# Designing a minibinder for the small subunit of acetolactate synthase isozyme 3

The target is the small subunit of bacterial acetolactate synthase isozyme 3, or possibly one domain of it. The site spans two helices and nearby strands and loops, which an 86-residue binder meets mainly through its first two helices.

Target sequence: MVKVVDISEAAHIERELMLIKLRATGKDREEIKRTADIFRARIIDVTDTSYVIELTGNQSKLDAFIGAIDAGLILETVRSGVCGIGRGDRVLKL

Starting binder: DSERRYYAKRFKAALKLVEENPDDDPDARDVFEGLVELVADLFENGEYDLAYDYAKRLYEVYERNGIGPDYADLLLRIIALARLLR

A model of the two together, with the target as the first chain:
Amino acid sequence: MVKVVDISEAAHIERELMLIKLRATGKDREEIKRTADIFRARIIDVTDTSYVIELTGNQSKLDAFIGAIDAGLILETVRSGVCGIGRGDRVLKL
Amino acid sequence: DSERRYYAKRFKAALKLVEENPDDDPDARDVFEGLVELVADLFENGEYDLAYDYAKRLYEVYERNGIGPDYADLLLRIIALARLLR
Repeated sequence: MVKVVDISEAAHIERELMLIKLRATGKDREEIKRTADIFRARIIDVTDTSYVIELTGNQSKLDAFIGAIDAGLILETVRSGVCGIGRGDRVLKL
Repeated sequence: DSERRYYAKRFKAALKLVEENPDDDPDARDVFEGLVELVADLFENGEYDLAYDYAKRLYEVYERNGIGPDYADLLLRIIALARLLR
């Protein structure tokens, strides 16, 4: 095995889908909507007491969204796992 | 009181993302723009203390990282006007 650092992978795009269910009652409903707007998230399900929010981005964005929400409001979180693809016009050849 | 805490938590979390990612990161660009919109809304609604503080912090990120150059003049105008109006 040759010791080679593959510097061609230094720049790439990572995306991950997160679905997060939040308790959304009273004042928290408007606060959650405002936070979703900043992070470009979508409210995809609404009940009298909850929202389900869809958010796509890199791990830093998903983690920042979670950090912007009071932890006590988080009912469920599901994450797809990260997909990555290289930047630019370089392609993998195999 | 409690509204200011909610704004601060939301702003802080979003700002950390923008500070820690390169200016060519599409997620960081989108969130920076969302924060500019928040600041503009605060200013339009007369929340001059918050608008001043947040615009100043966003401008510092622009100066440090180069993100959001198209908003630099707007942020400076909000800083100047909010300082006078608060």

All structures and outcomes here come from computation, and none has been checked in the laboratory. Substitutions are always in the binder. Each design is built on and compared with the reference, the best design so far.

## Helix 2

Problem: What happens to the starting binder with L to Y at position 38 and D to W at position 41?

Solution: Predicted affinity rises sharply, and this design becomes the reference. Y38 keeps the leucine's contact with target I38 and also reaches target R34. W41 lies against that arginine too, where the aspartate had no steady partner. Aromatic rings suit an arginine's flat guanidinium group, which may explain the pair's gain.

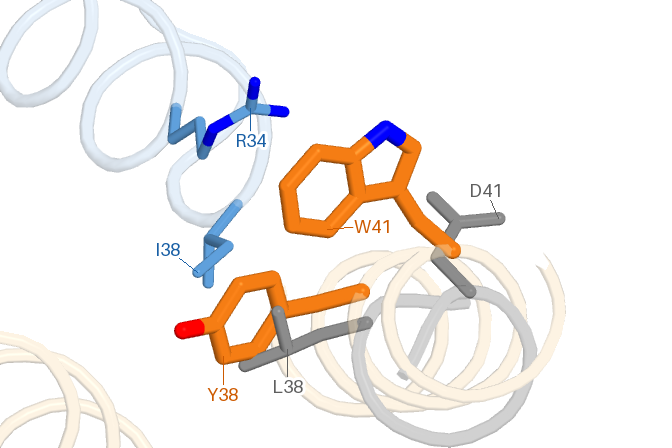
L to Y at position 38 and D to W at position 41, with old side chains gray, new ones orange, and target R34 and I38 blue. Throughout, dashed lines are the polar contacts of just the one model drawn; the discussion ignores those that don't recur across predictions.

Problem: How does D to N at position 27 fare?

Solution: It ranks far lower. Binder D27 forms salt bridges with target R15 and K61. Asparagine still hydrogen-bonds to the backbone of target N58 but loses both bridges. Since the side chains are similar in size, charge is probably what matters.

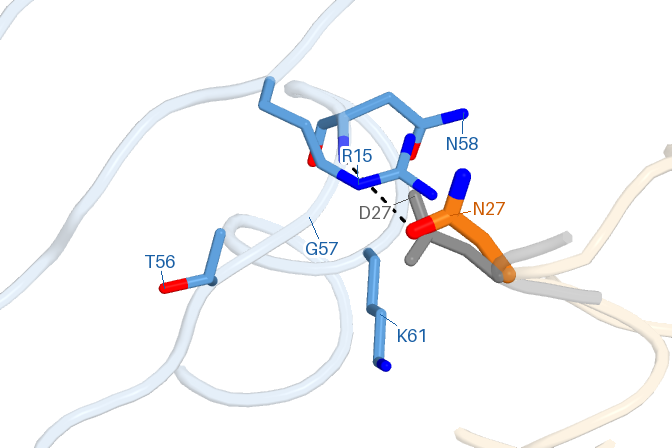
D to N at position 27, with target R15, T56, G57, N58 and K61.

Problem: What follows from Y to K at position 38?

Solution: The substitution is predicted to be strongly deleterious. Lysine still touches target I38, but it replaces the ring against target R34 with a nearby positive charge, which likely repels the arginine.

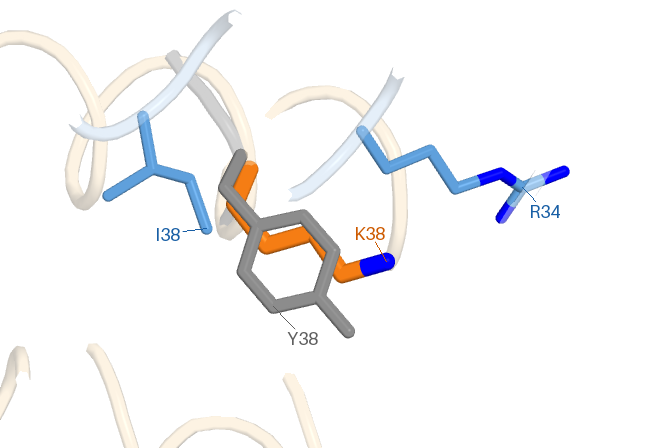
Y to K at position 38, beside target R34 and I38.

Problem: And E to I at position 37?

Solution: This design ranks worse. The glutamate pairs with target R40, whereas isoleucine finds no lasting partner, so the lost salt bridge is the likely cost.

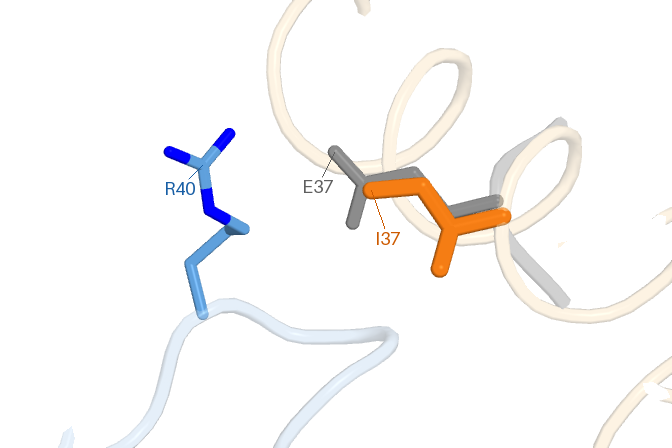
E to I at position 37, near target R40.

Problem: What does V to N at position 31 do?

Solution: Predicted affinity falls steeply. Both side chains touch target F39, and asparagine even adds a hydrogen bond to target K61. That apparently cannot repay placing a polar amide against a hydrophobic ring. Neighboring contacts with target N58 also thin out.

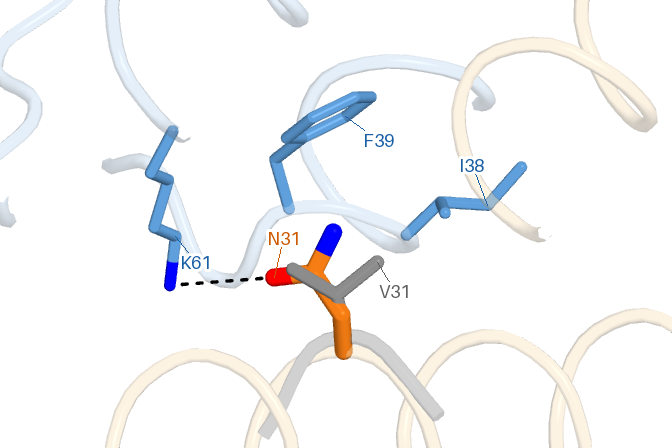
V to N at position 31, with target I38, F39 and K61.

## Helix 1 and its neighbors in helix 2

Problem: Take Y to K at position 6, K to R at position 9 and R to I at position 10. What results?

Solution: The trio is predicted to boost binding and becomes the reference. K6 replaces a hydrogen bond to target D28 with salt bridges to target D28 and E31. R9 also pairs with E31 and hydrogen-bonds to the backbone of target A68, which the lysine only grazes. I10 rests on E31, giving up the arginine's polar bonds to target E31 and T35 and its contacts with R34 and I38. Positive charge plausibly suits this acidic patch, though no single substitution can take the credit.

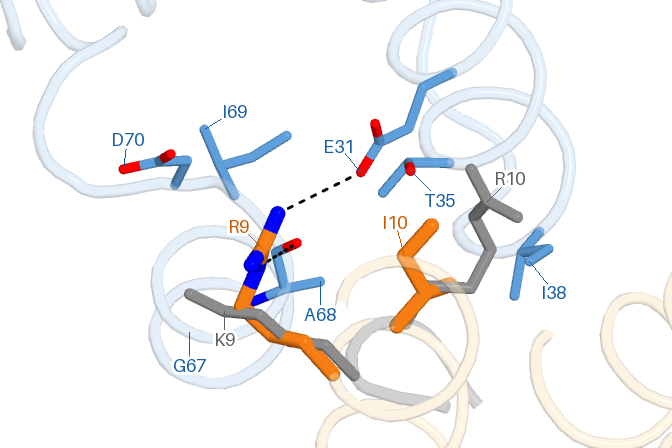
K to R at position 9 and R to I at position 10, with target E31, T35, I38 and G67 to D70.

Problem: What comes of A to K at position 14, E to K at position 37 and Y to L at position 38?

Solution: The design ranks far worse, and the model cannot place it reliably. In the reference, these positions meet target F39, R40, and R34 with I38, respectively. Lysines beside a hydrophobic ring and an arginine are plausible liabilities, but the individual effects are unknown.

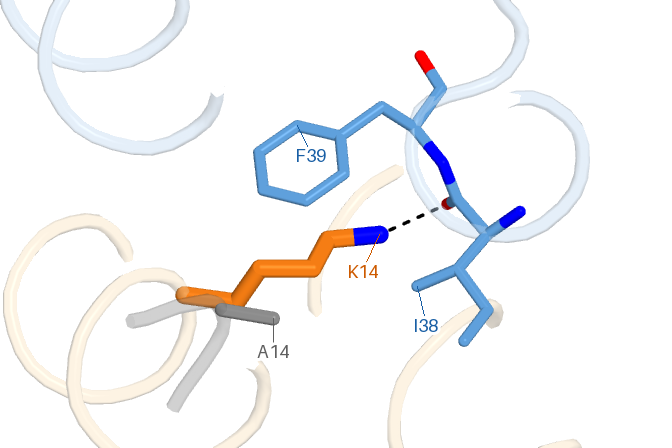
A to K at position 14, near target I38 and F39.

Problem: How about A to G at position 13, D to N at position 30 and L to R at position 35?

Solution: Together they are predicted to diminish binding greatly, leaving no dependable model of the complex. The original residues touch target A68, R40 and I38, respectively. Glycine may loosen the helix, and arginine may be a poor partner for isoleucine.

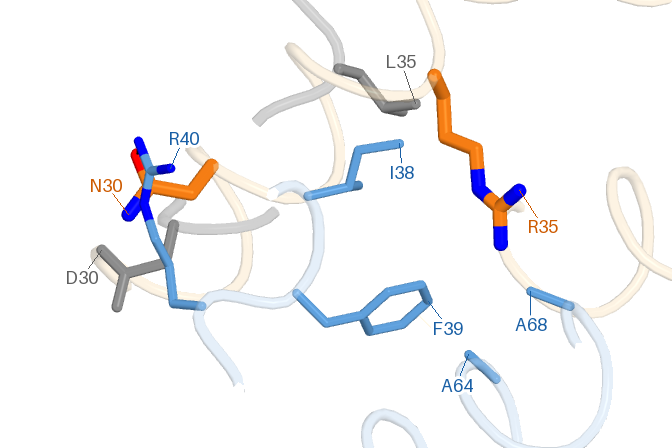
D to N at position 30 and L to R at position 35, with target I38, F39, R40, A64 and A68.

Problem: Where do E to M at position 3, A to S at position 14 and E to F at position 33 lead?

Solution: Predicted affinity falls. Serine keeps the alanine's contact with target F39, but salt bridges to target K27 and R40 give way to glancing contacts from M3 and F33. Losing those charge pairs may be responsible.

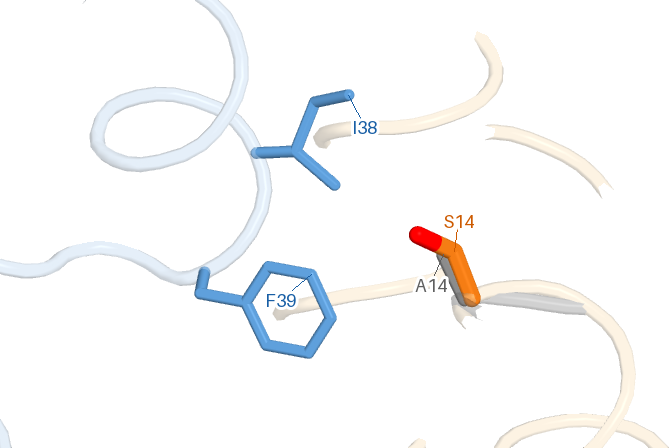
A to S at position 14, beside target I38 and F39.

## Across both helices and the connecting loop

Problem: What is the effect of W to D at position 41?

Solution: This reversal ranks lower. Tryptophan lies against target R34, while aspartate makes no steady contact despite its complementary charge. The tryptophan therefore appears to contribute in its own right.

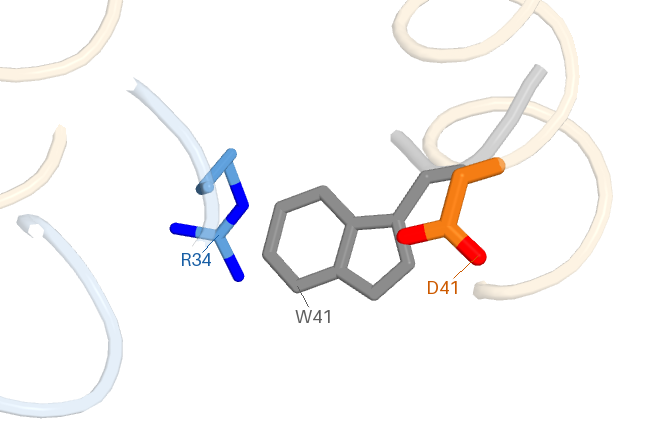
W to D at position 41, near target R34.

Problem: Consider D to V at position 24, D to E at position 27 and L to V at position 35. How do they rank?

Solution: They rank far lower, and the binder's placement becomes uncertain. In the reference, loop residue D24 pairs with target R87, D27 pairs with target R15 and K61, and L35 touches target I38. Keeping an acid at 27 is not enough in this combination, though any of the three could be responsible.

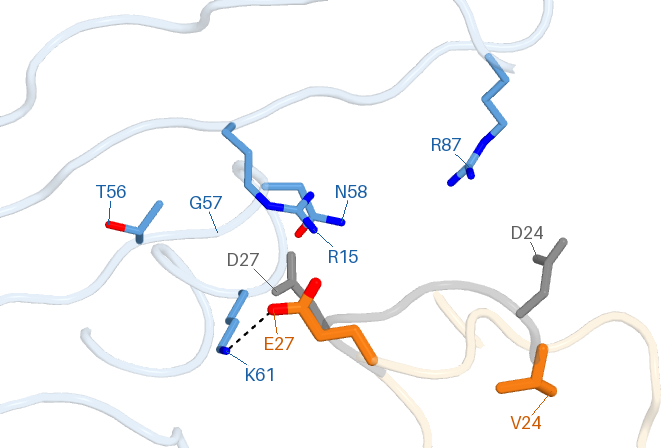
D to V at position 24 and D to E at position 27, with target R15, T56 to N58, K61 and R87.

Problem: What of R to K at position 9, A to V at position 13 and L to I at position 35?

Solution: The set is predicted to be deleterious. K9 pairs with target D70 instead of E31 and loses the backbone hydrogen bond to target A68. V13 extends its contacts from A68 to target A64 and G67, but I35 only brushes target I38, and binder A14 loses target F39. Even conservative substitutions seem able to disturb the fit.

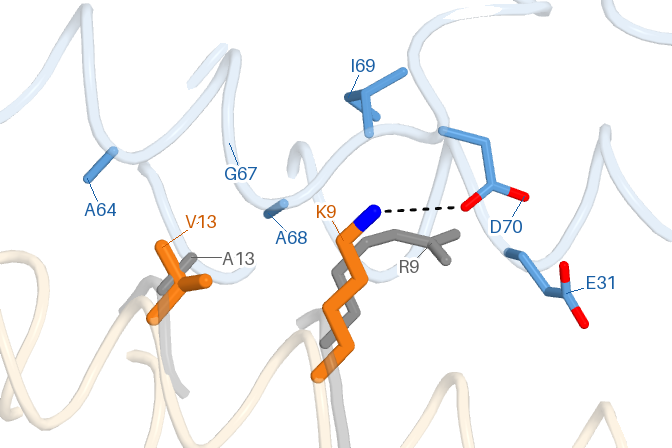
R to K at position 9 and A to V at position 13, with target E31, A64 and G67 to D70.

Problem: What do A to I at position 14, D to S at position 27 and Y to W at position 38 bring?

Solution: Predicted affinity drops heavily, and no trustworthy arrangement emerges. Serine cannot form the aspartate's salt bridges to target R15 and K61, a likely cost given the asparagine result. The effects of greater bulk near target F39 and R34 remain unresolved.

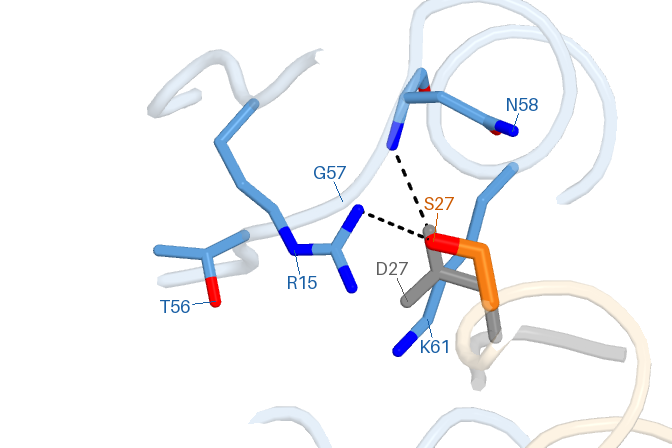
D to S at position 27, with target R15, T56 to N58 and K61.

Problem: How does the binder take D to E at position 30 and Y to E at position 38?

Solution: The pair is predicted to be neutral, so the reference stays. E30 remains against target R40 and adds a salt bridge to target K61. E38 still touches target I38 and now pairs with target R34. These charge pairs may offset the missing ring, consistent with lysine's poor showing at 38.

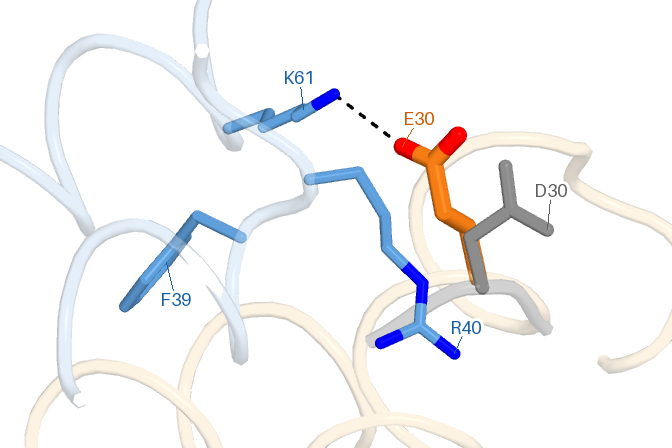
D to E at position 30, with target F39, R40 and K61.

Problem: What about L to V at position 17 and Y to P at position 38?

Solution: This design ranks worse. Valine keeps target K61 but no longer reaches S60, and proline keeps target I38 but loses R34. Binder E37 and W41 also lose their arginine partners, perhaps because proline distorts helix 2.

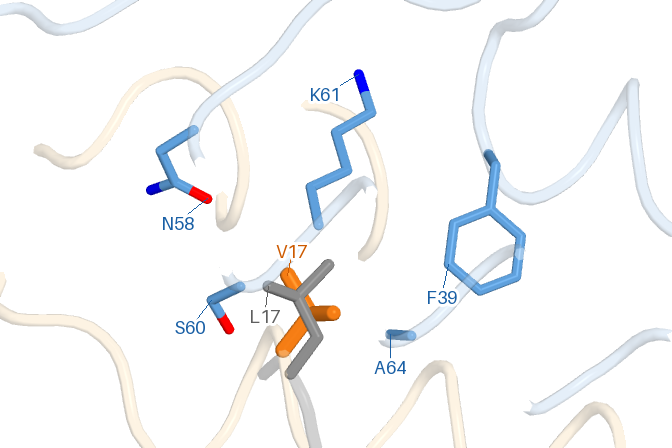
L to V at position 17, with target F39, N58, S60, K61 and A64.

Problem: What is expected of A to G at position 14, E to D at position 33 and G to L at position 34?

Solution: They are predicted to diminish binding severely. G14 scarcely reaches target F39, and the shorter D33 loses the salt bridge to target R40, although binder D30 gains one. L34 presses on target I38 and R40, which glycine only skims, while binder L35 loses I38. The added bulk may push the helix out of place.

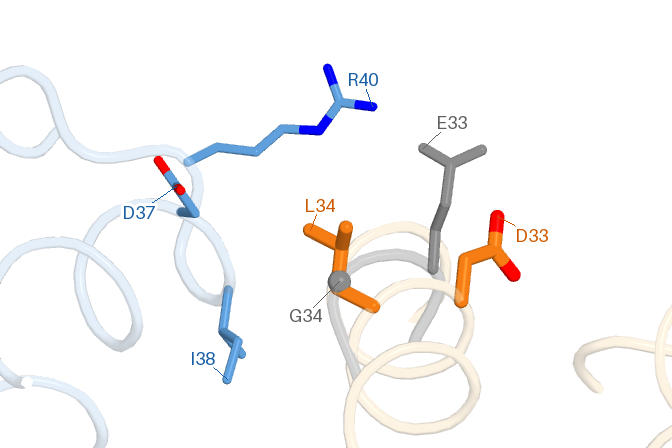
E to D at position 33 and G to L at position 34, with target D37, I38 and R40.

## Helix 1 and the loop that follows it

Problem: How does L to F at position 17 compare?

Solution: It is predicted to be beneficial and becomes the reference. Phenylalanine touches the same target residues as leucine, S60 and K61. Binder N21 gains hydrogen bonds to target N58 and S60, while binder D24 and D27 lose some contacts. The ring may fill the space better, but the contacts alone do not settle why.

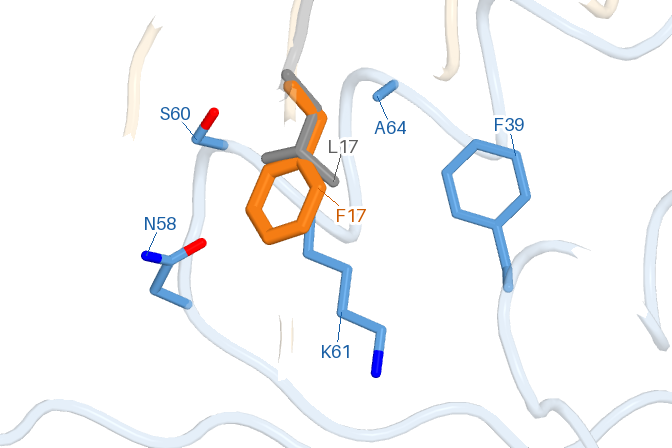
L to F at position 17, with target F39, N58, S60, K61 and A64.

Problem: What happens with R to Q at position 9 and D to L at position 25?

Solution: Predicted affinity is essentially unchanged, and the reference is kept. Q9 loses the salt bridge to target E31 and hydrogen-bonds to the backbone of target G67 and I69 instead of A68. The backbone of L25 bonds to target R87, whereas the aspartate only grazes target N58. New salt bridges from binder E3 and K6 to target K27 and D70 may help compensate.

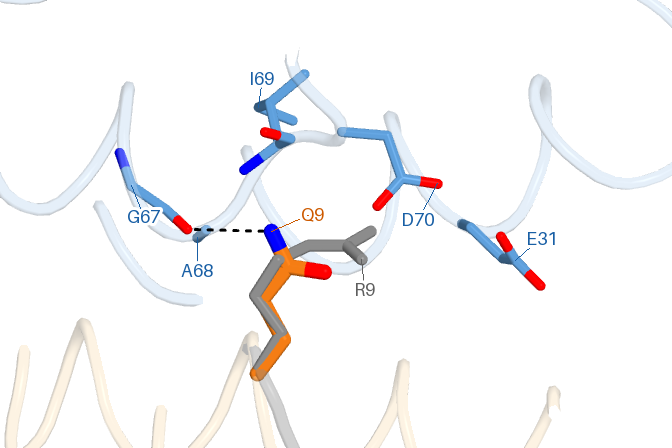
R to Q at position 9, with target E31 and G67 to D70.

## What the target wants

The best design carries the substitutions K6, R9, I10, F17, Y38 and W41. It ranks far higher than the start, with a confidently predicted interface.

Final binder: DSERRKYARIFKAALKFVEENPDDDPDARDVFEGLVEYVAWLFENGEYDLAYDYAKRLYEVYERNGIGPDYADLLLRIIALARLLR

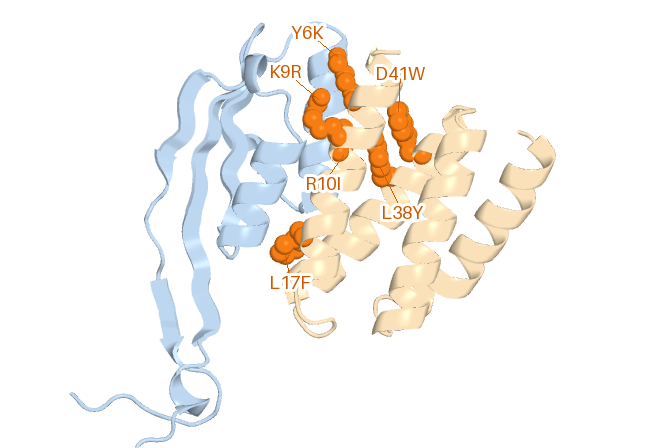
The final complex, with the target pale blue, the binder pale orange and side chains that differ from the start as orange spheres.

The predictions favor acidic residues facing the target's basic ones, especially binder D27 against target R15 and K61, and binder E37, probably with E33, against target R40. Near target R34 they favor tryptophan at 41 and tyrosine at 38, where glutamate is also tolerated alongside E30.

Around target I38, F39 and A68, the models favor keeping binder V31 nonpolar. Small residues at 13, 14 and 34 and leucine at 35 also look preferable, although these change only in combinations. Phenylalanine at 17 suits target S60 and K61. Binder K6, R9 and I10 are favored as a group around target D28 and E31, though glutamine can serve at 9 alongside L25.

The predictions argue against removing the charge at 27 or 37, placing a positive charge at 38, or putting a polar amide at 31. Proline or extra bulk in the middle of helix 2 also looks risky.